The target is dephospho-CoA kinase from a Gammaproteobacteria bacterium.

Target sequence: MSYLRVDGSNMKETKKTHAIGLTGGIGSGKSTVSDIFRNLGVPVLSADQISRDLVTPDSPLLQQIVDTFGTDIQNSDGSLDRTGLAKIVFNNPERLKILESILHPPIRKTMSEAVSAFKGGYCILEIPLLIETGQWQTVDRVLVVTSDPEAKIGRLTGTRNLTQQDVQKVMAAQLTDRERIQYADDVLKNDGTLDDLARQVEKLHALYSSLFDS

Starting minibinder sequence: DREEMLLDLGKRLFELSDSEMEFLMEESFIYETFFFARMFAALEKKAREARRRGDAEEARRLEAILRRMERLFRRAIRRRRRRRRRRRRRR

The two are predicted to dock like this:
Amino acid sequence: MSYLRVDGSNMKETKKTHAIGLTGGIGSGKSTVSDIFRNLGVPVLSADQISRDLVTPDSPLLQQIVDTFGTDIQNSDGSLDRTGLAKIVFNNPERLKILESILHPPIRKTMSEAVSAFKGGYCILEIPLLIETGQWQTVDRVLVVTSDPEAKIGRLTGTRNLTQQDVQKVMAAQLTDRERIQYADDVLKNDGTLDDLARQVEKLHALYSSLFDS
Amino acid sequence: DREEMLLDLGKRLFELSDSEMEFLMEESFIYETFFFARMFAALEKKAREARRRGDAEEARRLEAILRRMERLFRRAIRRRRRRRRRRRRRR
């Protein structure tokens, strides 16, 4: 599954924009890193947000999903019942493949067009499960945000009544930071202040500008 | 390699409580809709392969993991849908 496969129709007309795939575990501070890049003027794309925007209530894509899976996956306000759709595909691989065939081409096209529109330099792609899905192979560099386990526990404990032990178990059910950094070209450590993190991002911005802006 | 990573992650989920599973499902649309379905499919495929080759012990182990994942997923779905209905009615 790749959101970055580029349609060849426009490749020779523009400078390539390089894609930095941004990932990290729960509590790592990925969104904070994205915001810092955005404040530096770097385009940031979210695969999750693009997916949500494509299936808004009056969209052709939502209508296609409803035509395929029935009106039970549509809420009374016309929006997609995402939890109901997840239930339908969870233990039905044939339905999962059908849903993917409906959603992935428009998502891929939207991502590809958005990346091409930046006309050189680089952008940040926030891709949930970047490593787990194998999508890390389709980006130009992999950027992993890490954080000490204690800091992650501190940020997440009490969220939705999770105990410290609950947070530790959830973190263990994901890839660990040690496992993620094996795929990383670059690592950000969110273990200090916001200013410390911003300084690390600024250093990477200088690096990426040097690598990709000519 | 990706299939092996998904199998390993699926086995880690076996240890979660209902509330911990629900928390993971709320990470993103892609997490909720696709990731768990792909993990289930990968484990199910491996269970079928174990049955075909006569490895009954491995097949039973994988089938137990699949049953646990399905129960956790369905409970988390029910809790999440109940919570979203309450939020909308408060507006």

All structures and binding outcomes below are computed rather than measured.

## Variant 1: S28Q

The binder's loop residue Ser28 rests against target Asp48 and Pro128. With S28Q, predicted affinity is lowered relative to the starting design. Gln28 leaves both partners and only grazes target Gln174, suggesting that the longer side chain fits poorly here. Ser28 stays.

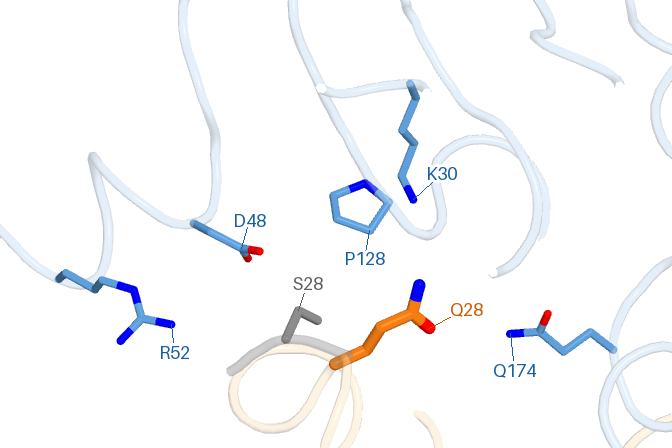
S28Q near target Asp48, Pro128 and Gln174, with the old side chain gray, the new one orange and target residues blue. Dashes in these pictures mark polar contacts in a single prediction; the text follows the consensus of the predictions, so the two can differ.

## Variant 2: R2Q

In binder helix 1, Arg2 touches target Thr133 and hydrogen-bonds to its backbone. With R2Q in place, the target is predicted to be engaged better than by the running best. Gln2 touches target Thr133 and Gly134, bonding to the latter's backbone. A shorter, neutral amide may suit this backbone better. The swap is carried forward.

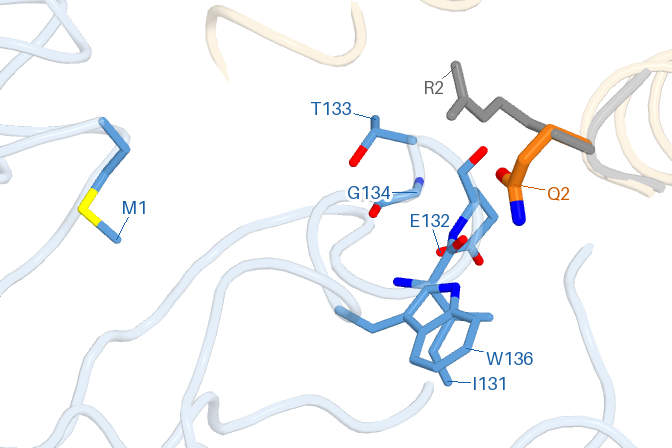
R2Q beside target Glu132, Thr133 and Gly134.

## Variant 3: E20F/F29W/F34Q

Binder Glu20, in helix 2, forms a salt bridge with target Lys169. The loop's Phe29 contacts target Asp48, Ser51, Leu80 and Arg82, while Phe34 in helix 3 meets target Leu96, Leu99, Glu100 and Leu103. The predicted verdict is a greatly impaired binder. No reliable complex emerges, so contacts cannot single out a cause. All three swaps are dropped.

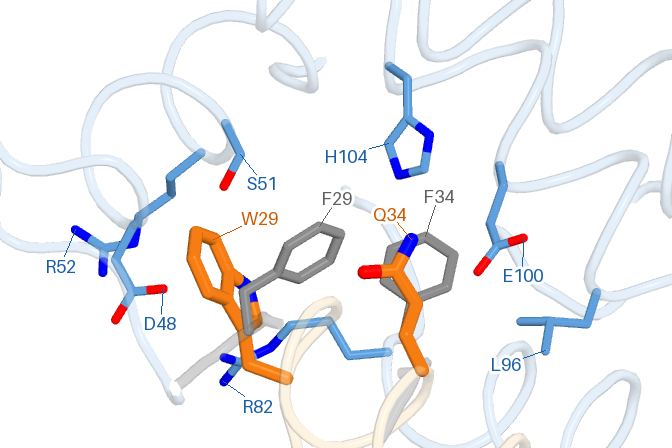
F29W/F34Q with target Asp48, Arg82, Leu96 and Glu100.

## Variant 4: F36A

Phe36, in binder helix 3, lies against target Phe90. For F36A, the model expects binding to fall sharply. Ala36 still reaches that ring, but a methyl group probably buries much less of it than an aromatic partner does. Phe36 is retained.

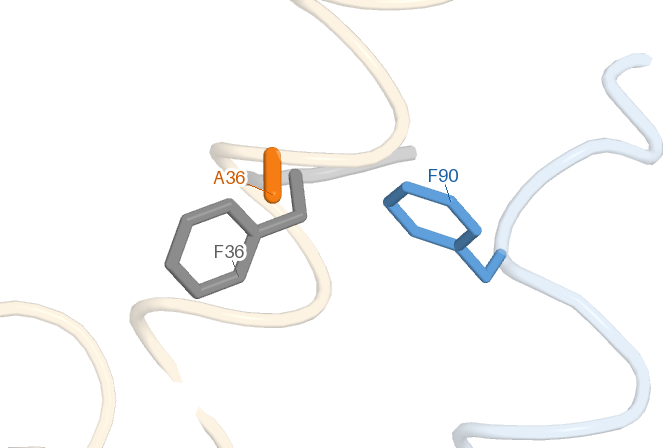
F36A next to target Phe90.

## Variant 5: F23E/T33W/R38K/F73K

Binder Phe23 (helix 2) touches target Ile26, Arg160, Leu162 and Val170. Binder Thr33 and Arg38 (helix 3) meet target Leu85 and Glu100, respectively, and Phe73 (helix 4) covers target Ala86, Lys87 and Phe90. Together, the swaps greatly lower predicted affinity relative to the running best. The binder cannot be placed with confidence. Putting charges at two aromatic packing sites may be costly, though neither change is isolated. None is kept.

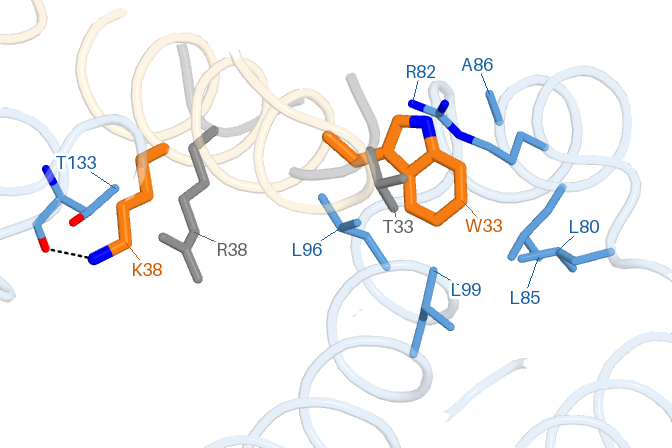
T33W/R38K with target Leu85, Ala86, Leu96 and Thr133.

## Variant 6: F35L

Phe35, in binder helix 3, sits against target Leu129 and Glu132. With F35L, modelled engagement is better than for the running best. Leu35 keeps both partners, while the contacts of binder Phe29 shift toward target Thr83 and Ala86. A smaller hydrophobic group may let the helix settle more comfortably. Leu35 is adopted.

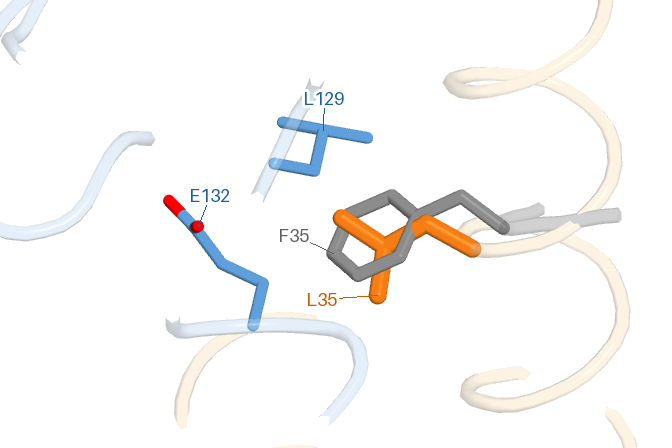
F35L beside target Leu129 and Glu132.

## Variant 7: M25L/F29G/F40W

Binder Met25 (helix 2) has no consistent partner, Phe29 touches target Arg82, Thr83 and Ala86, and Phe40 (helix 3) meets target Asn91. The computed verdict is an impaired binder. Trp40 adds contact with target Phe90, but Gly29 merely brushes target Arg82. Lost loop packing plausibly outweighs any gain, and the set is discarded.

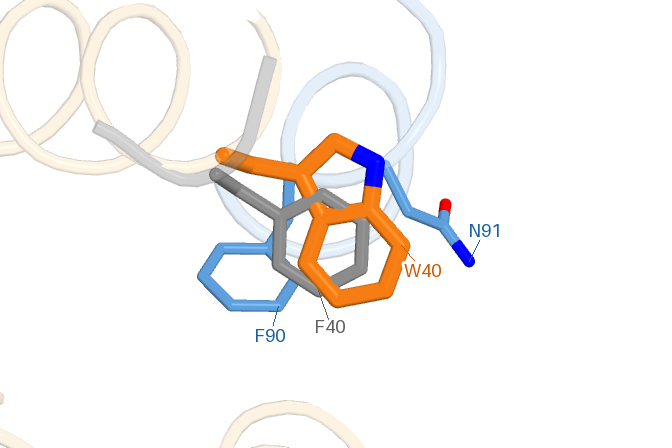
F40W beside target Phe90 and Asn91.

## Variant 8: F73H

Binder Phe73 now rests on target Ala86 and Phe90. For F73H, binding is expected to fall steeply. His73 keeps both neighbors, so the local contacts do not explain the loss. The more polar ring may suit this nonpolar patch less well, and binder Phe29 also loses target Thr83 and Ala86. The running best is unchanged.

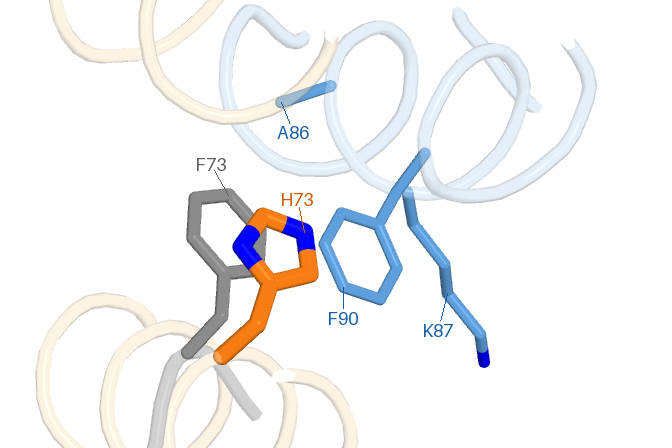
F73H with target Ala86, Lys87 and Phe90.

## Variant 9: E20Q/E27Q/I30M/F40W

Binder Glu20 pairs with target Lys169 but lies near the target's like-charged Asp166. In the binder loop, Glu27 lacks a stable partner and Ile30 skims target Asp48 and Arg82. Binder Phe40 touches target Asn91. These swaps raise predicted affinity above the running best.

Gln20 trades the salt bridge for a hydrogen bond to target Asp166. Gln27 reaches target Ile26, Met30 leans on target Arg82, and Trp40 extends to target Pro93. Relieved repulsion and added packing could both contribute. All four are carried forward.

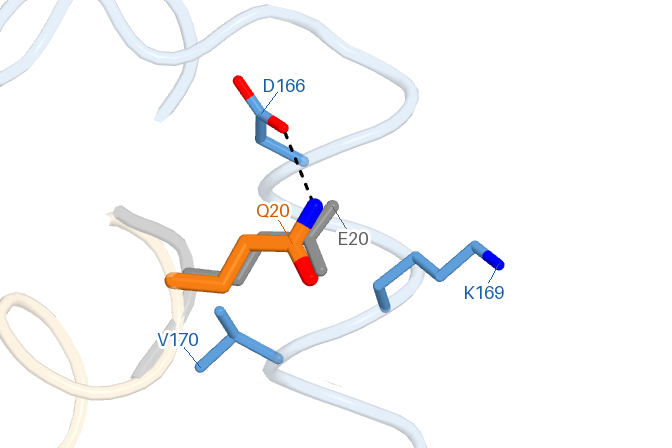
E20Q with target Asp166, Lys169 and Val170.

## Variant 10: T33D/F34I/F73H

On the binder, Thr33 touches target Ala86, Phe34 meets target Leu96, Leu99 and Leu103, and Phe73 covers target Ala86 and Phe90. With these swaps, the target is predicted to be held better than by the running best.

Asp33 stays on target Ala86, Ile34 moves to target Glu100, and His73 keeps target Phe90. The binder loop gains backbone hydrogen bonds to target Asp48 and Arg82. Since F73H alone was strongly unfavorable in an earlier background, its effect probably depends on the surrounding swaps. All three are kept.

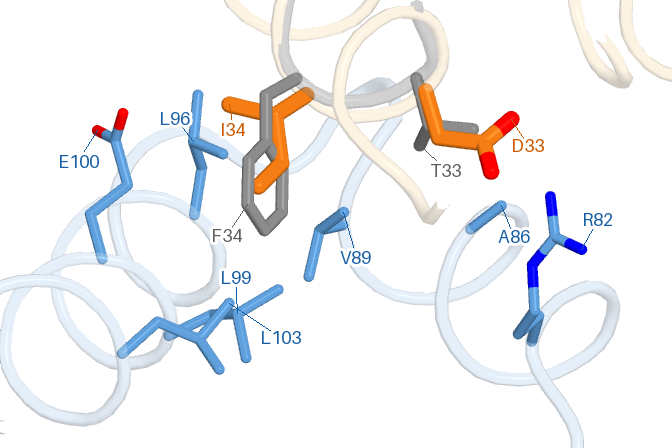
T33D/F34I with target Ala86, Leu96, Glu100 and Leu103.

## Variant 11: E3R/L24Q/E32M

Binder Glu3 (helix 1) makes no lasting contact, Leu24 (helix 2) touches target Val170 and Gln174, and Glu32 (helix 3) meets target Leu129. The prediction is an impaired binder. Those contacts persist, Arg3 remains unengaged, and Gln24 adds a hydrogen bond to target Gln174. That bond may not repay the cost of burying a polar group, but the cause is unresolved. The swaps are dropped.

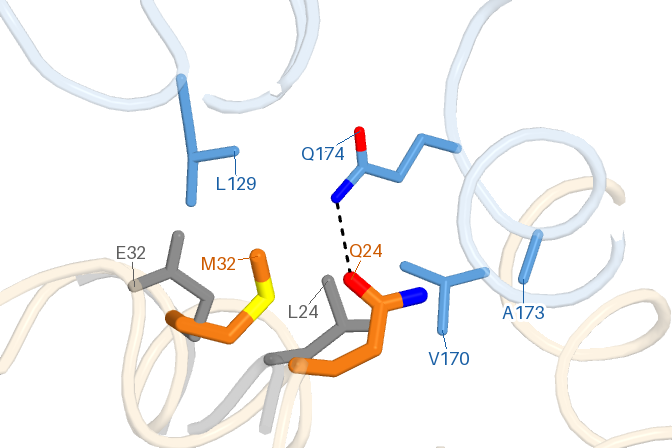
L24Q/E32M with target Leu129, Val170 and Gln174.

## Variant 12: I77V

Ile77, in binder helix 4, touches target Thr83. For I77V, the model expects binding to hold roughly level. Val77 preserves the contact, suggesting that the extra carbon matters little. The running best keeps Ile77.

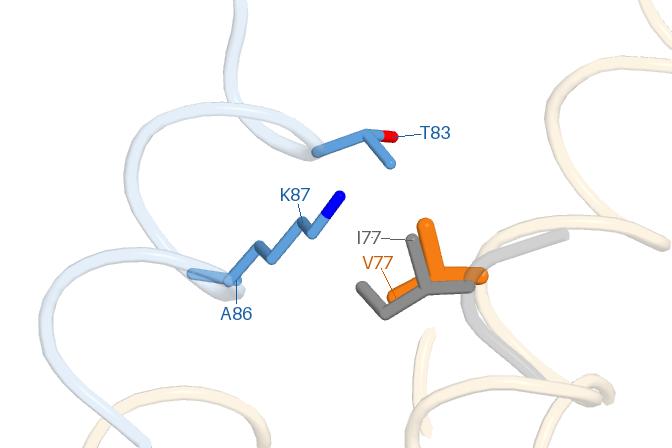
I77V near target Thr83, Ala86 and Lys87.

## Variant 13: F29G

Binder Phe29 now nestles against target Ser51, Arg52, Val55 and Arg82, with its backbone bonded to target Asp48. F29G lowers predicted affinity relative to the running best. Gly29 holds no persistent contact, probably because removing the ring both eliminates packing and loosens the loop. Phe29 stays.

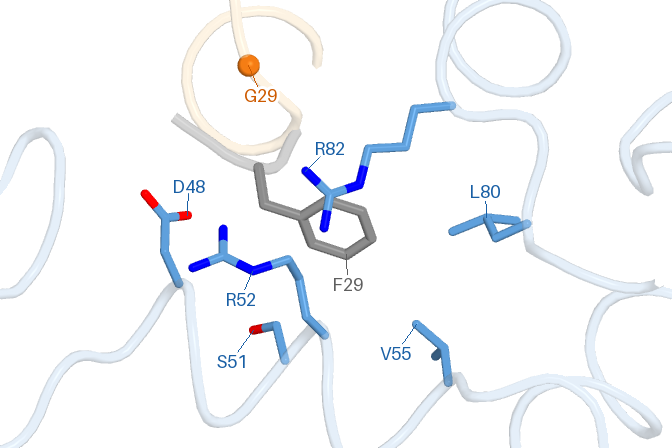
F29G with target Asp48, Ser51, Arg52, Val55 and Arg82.

## Variant 14: F29Y/M30L/R38E/R83K

Binder Phe29 has the contacts just described, and Met30 touches target Arg82 and Leu85. Binder Arg38 forms a salt bridge with target Glu100 and bonds to the target's Thr133 backbone, while Arg83 (helix 4) lies near target Arg160. With these swaps, modelled engagement is far worse than for the running best.

Tyr29 keeps most partners, Leu30 loses target Leu85, and Lys83 has no stable contact. Glu38 puts a negative charge beside target Glu100, a likely but unisolated cause. None is retained.

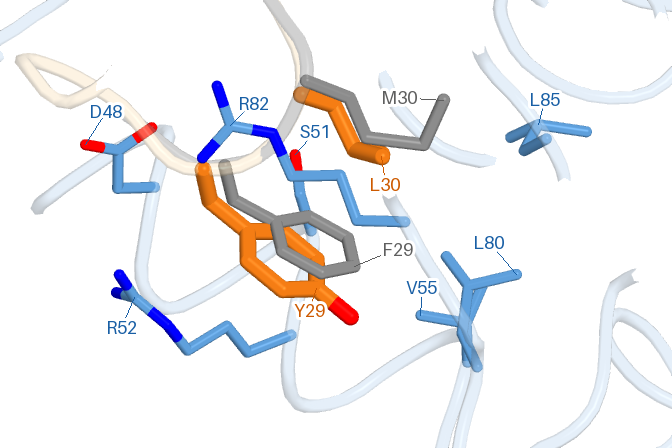
F29Y/M30L with target Asp48, Arg52, Arg82 and Leu85.

## Variant 15: M5S/D33E/E70V/R80S

Binder Met5 (helix 1) sits among target Ile131, Glu132, Leu175 and Tyr183, and binder Asp33 touches target Ala86. In binder helix 4, Glu70 grazes target Phe90 and Asn91, and Arg80 hydrogen-bonds to target Thr83. The computed verdict is a severely impaired binder. No dependable bound arrangement is found, so lost methionine packing is only one possible reason. The set is rejected.

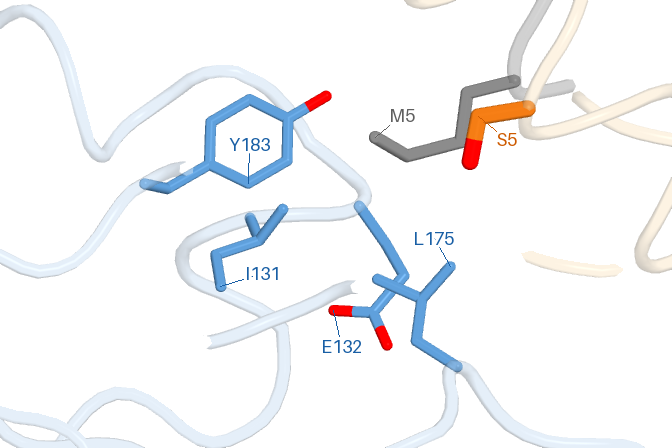
M5S with target Ile131, Glu132, Leu175 and Tyr183.

## Variant 16: R80S

Binder Arg80 lies against and bonds to target Thr83, despite the nearby positive charge of target Arg82. For R80S alone, binding is expected to drop sharply. Ser80 scarcely reaches the threonine, suggesting that arginine's length and hydrogen bond outweigh the repulsion. This swap may also have contributed to the preceding result. Arg80 stays.

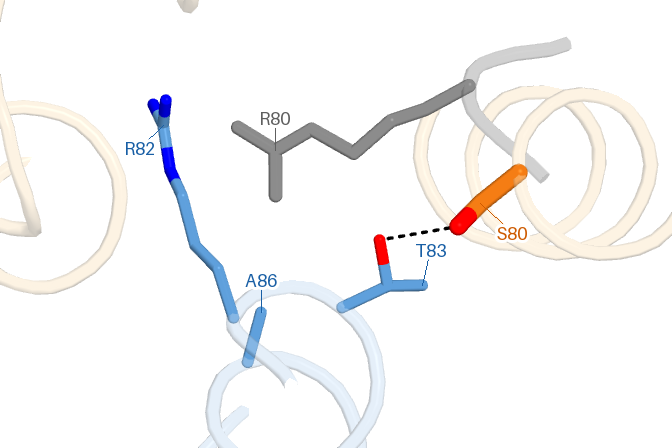
R80S near target Arg82, Thr83 and Ala86.

## Final design and target preferences

The overall best is variant 10, which carries R2Q/E20Q/E27Q/I30M/T33D/F34I/F35L/F40W/F73H. It has a confidently modelled interface and is predicted to bind far better than the start.

Final sequence: DQEEMLLDLGKRLFELSDSQMEFLMEQSFMYEDILFARMWAALEKKAREARRRGDAEEARRLEAILRRMERLHRRAIRRRRRRRRRRRRRR

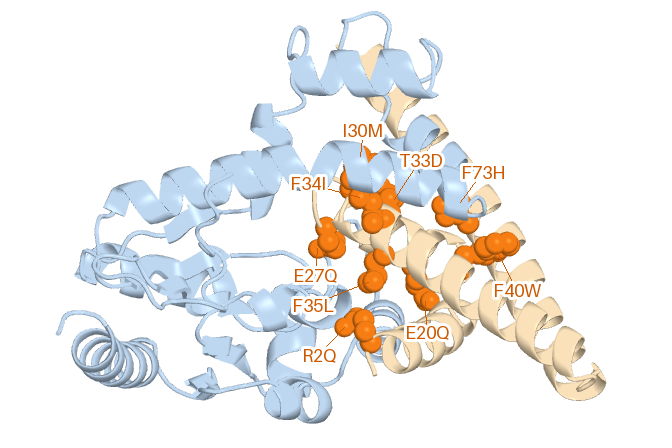
The final complex, with the target pale blue, the binder pale orange and side chains that differ from the start as orange spheres.

The predictions favor aromatic side chains at binder position 36, against target Phe90, and at 29, beside target Arg52 and Arg82. They also favor a small serine at 28, glutamine at 2, leucine over phenylalanine at 35, and a long hydrogen-bond donor at 80 to reach target Thr83. Position 77 accepts isoleucine or valine.

Less directly, grouped swaps and modelled contacts support hydrophobic residues at binder positions 5, 23, 24, 30, 34 and 40, a neutral amide at 20 near target Asp166, and a positive charge at 38 facing target Glu100. Asp33 and His73 are supported only in combination. The predictions argue against stripping the rings from 29 or 36, lengthening 28 to glutamine, shortening 80 to serine and, more tentatively, reversing the charge at 38.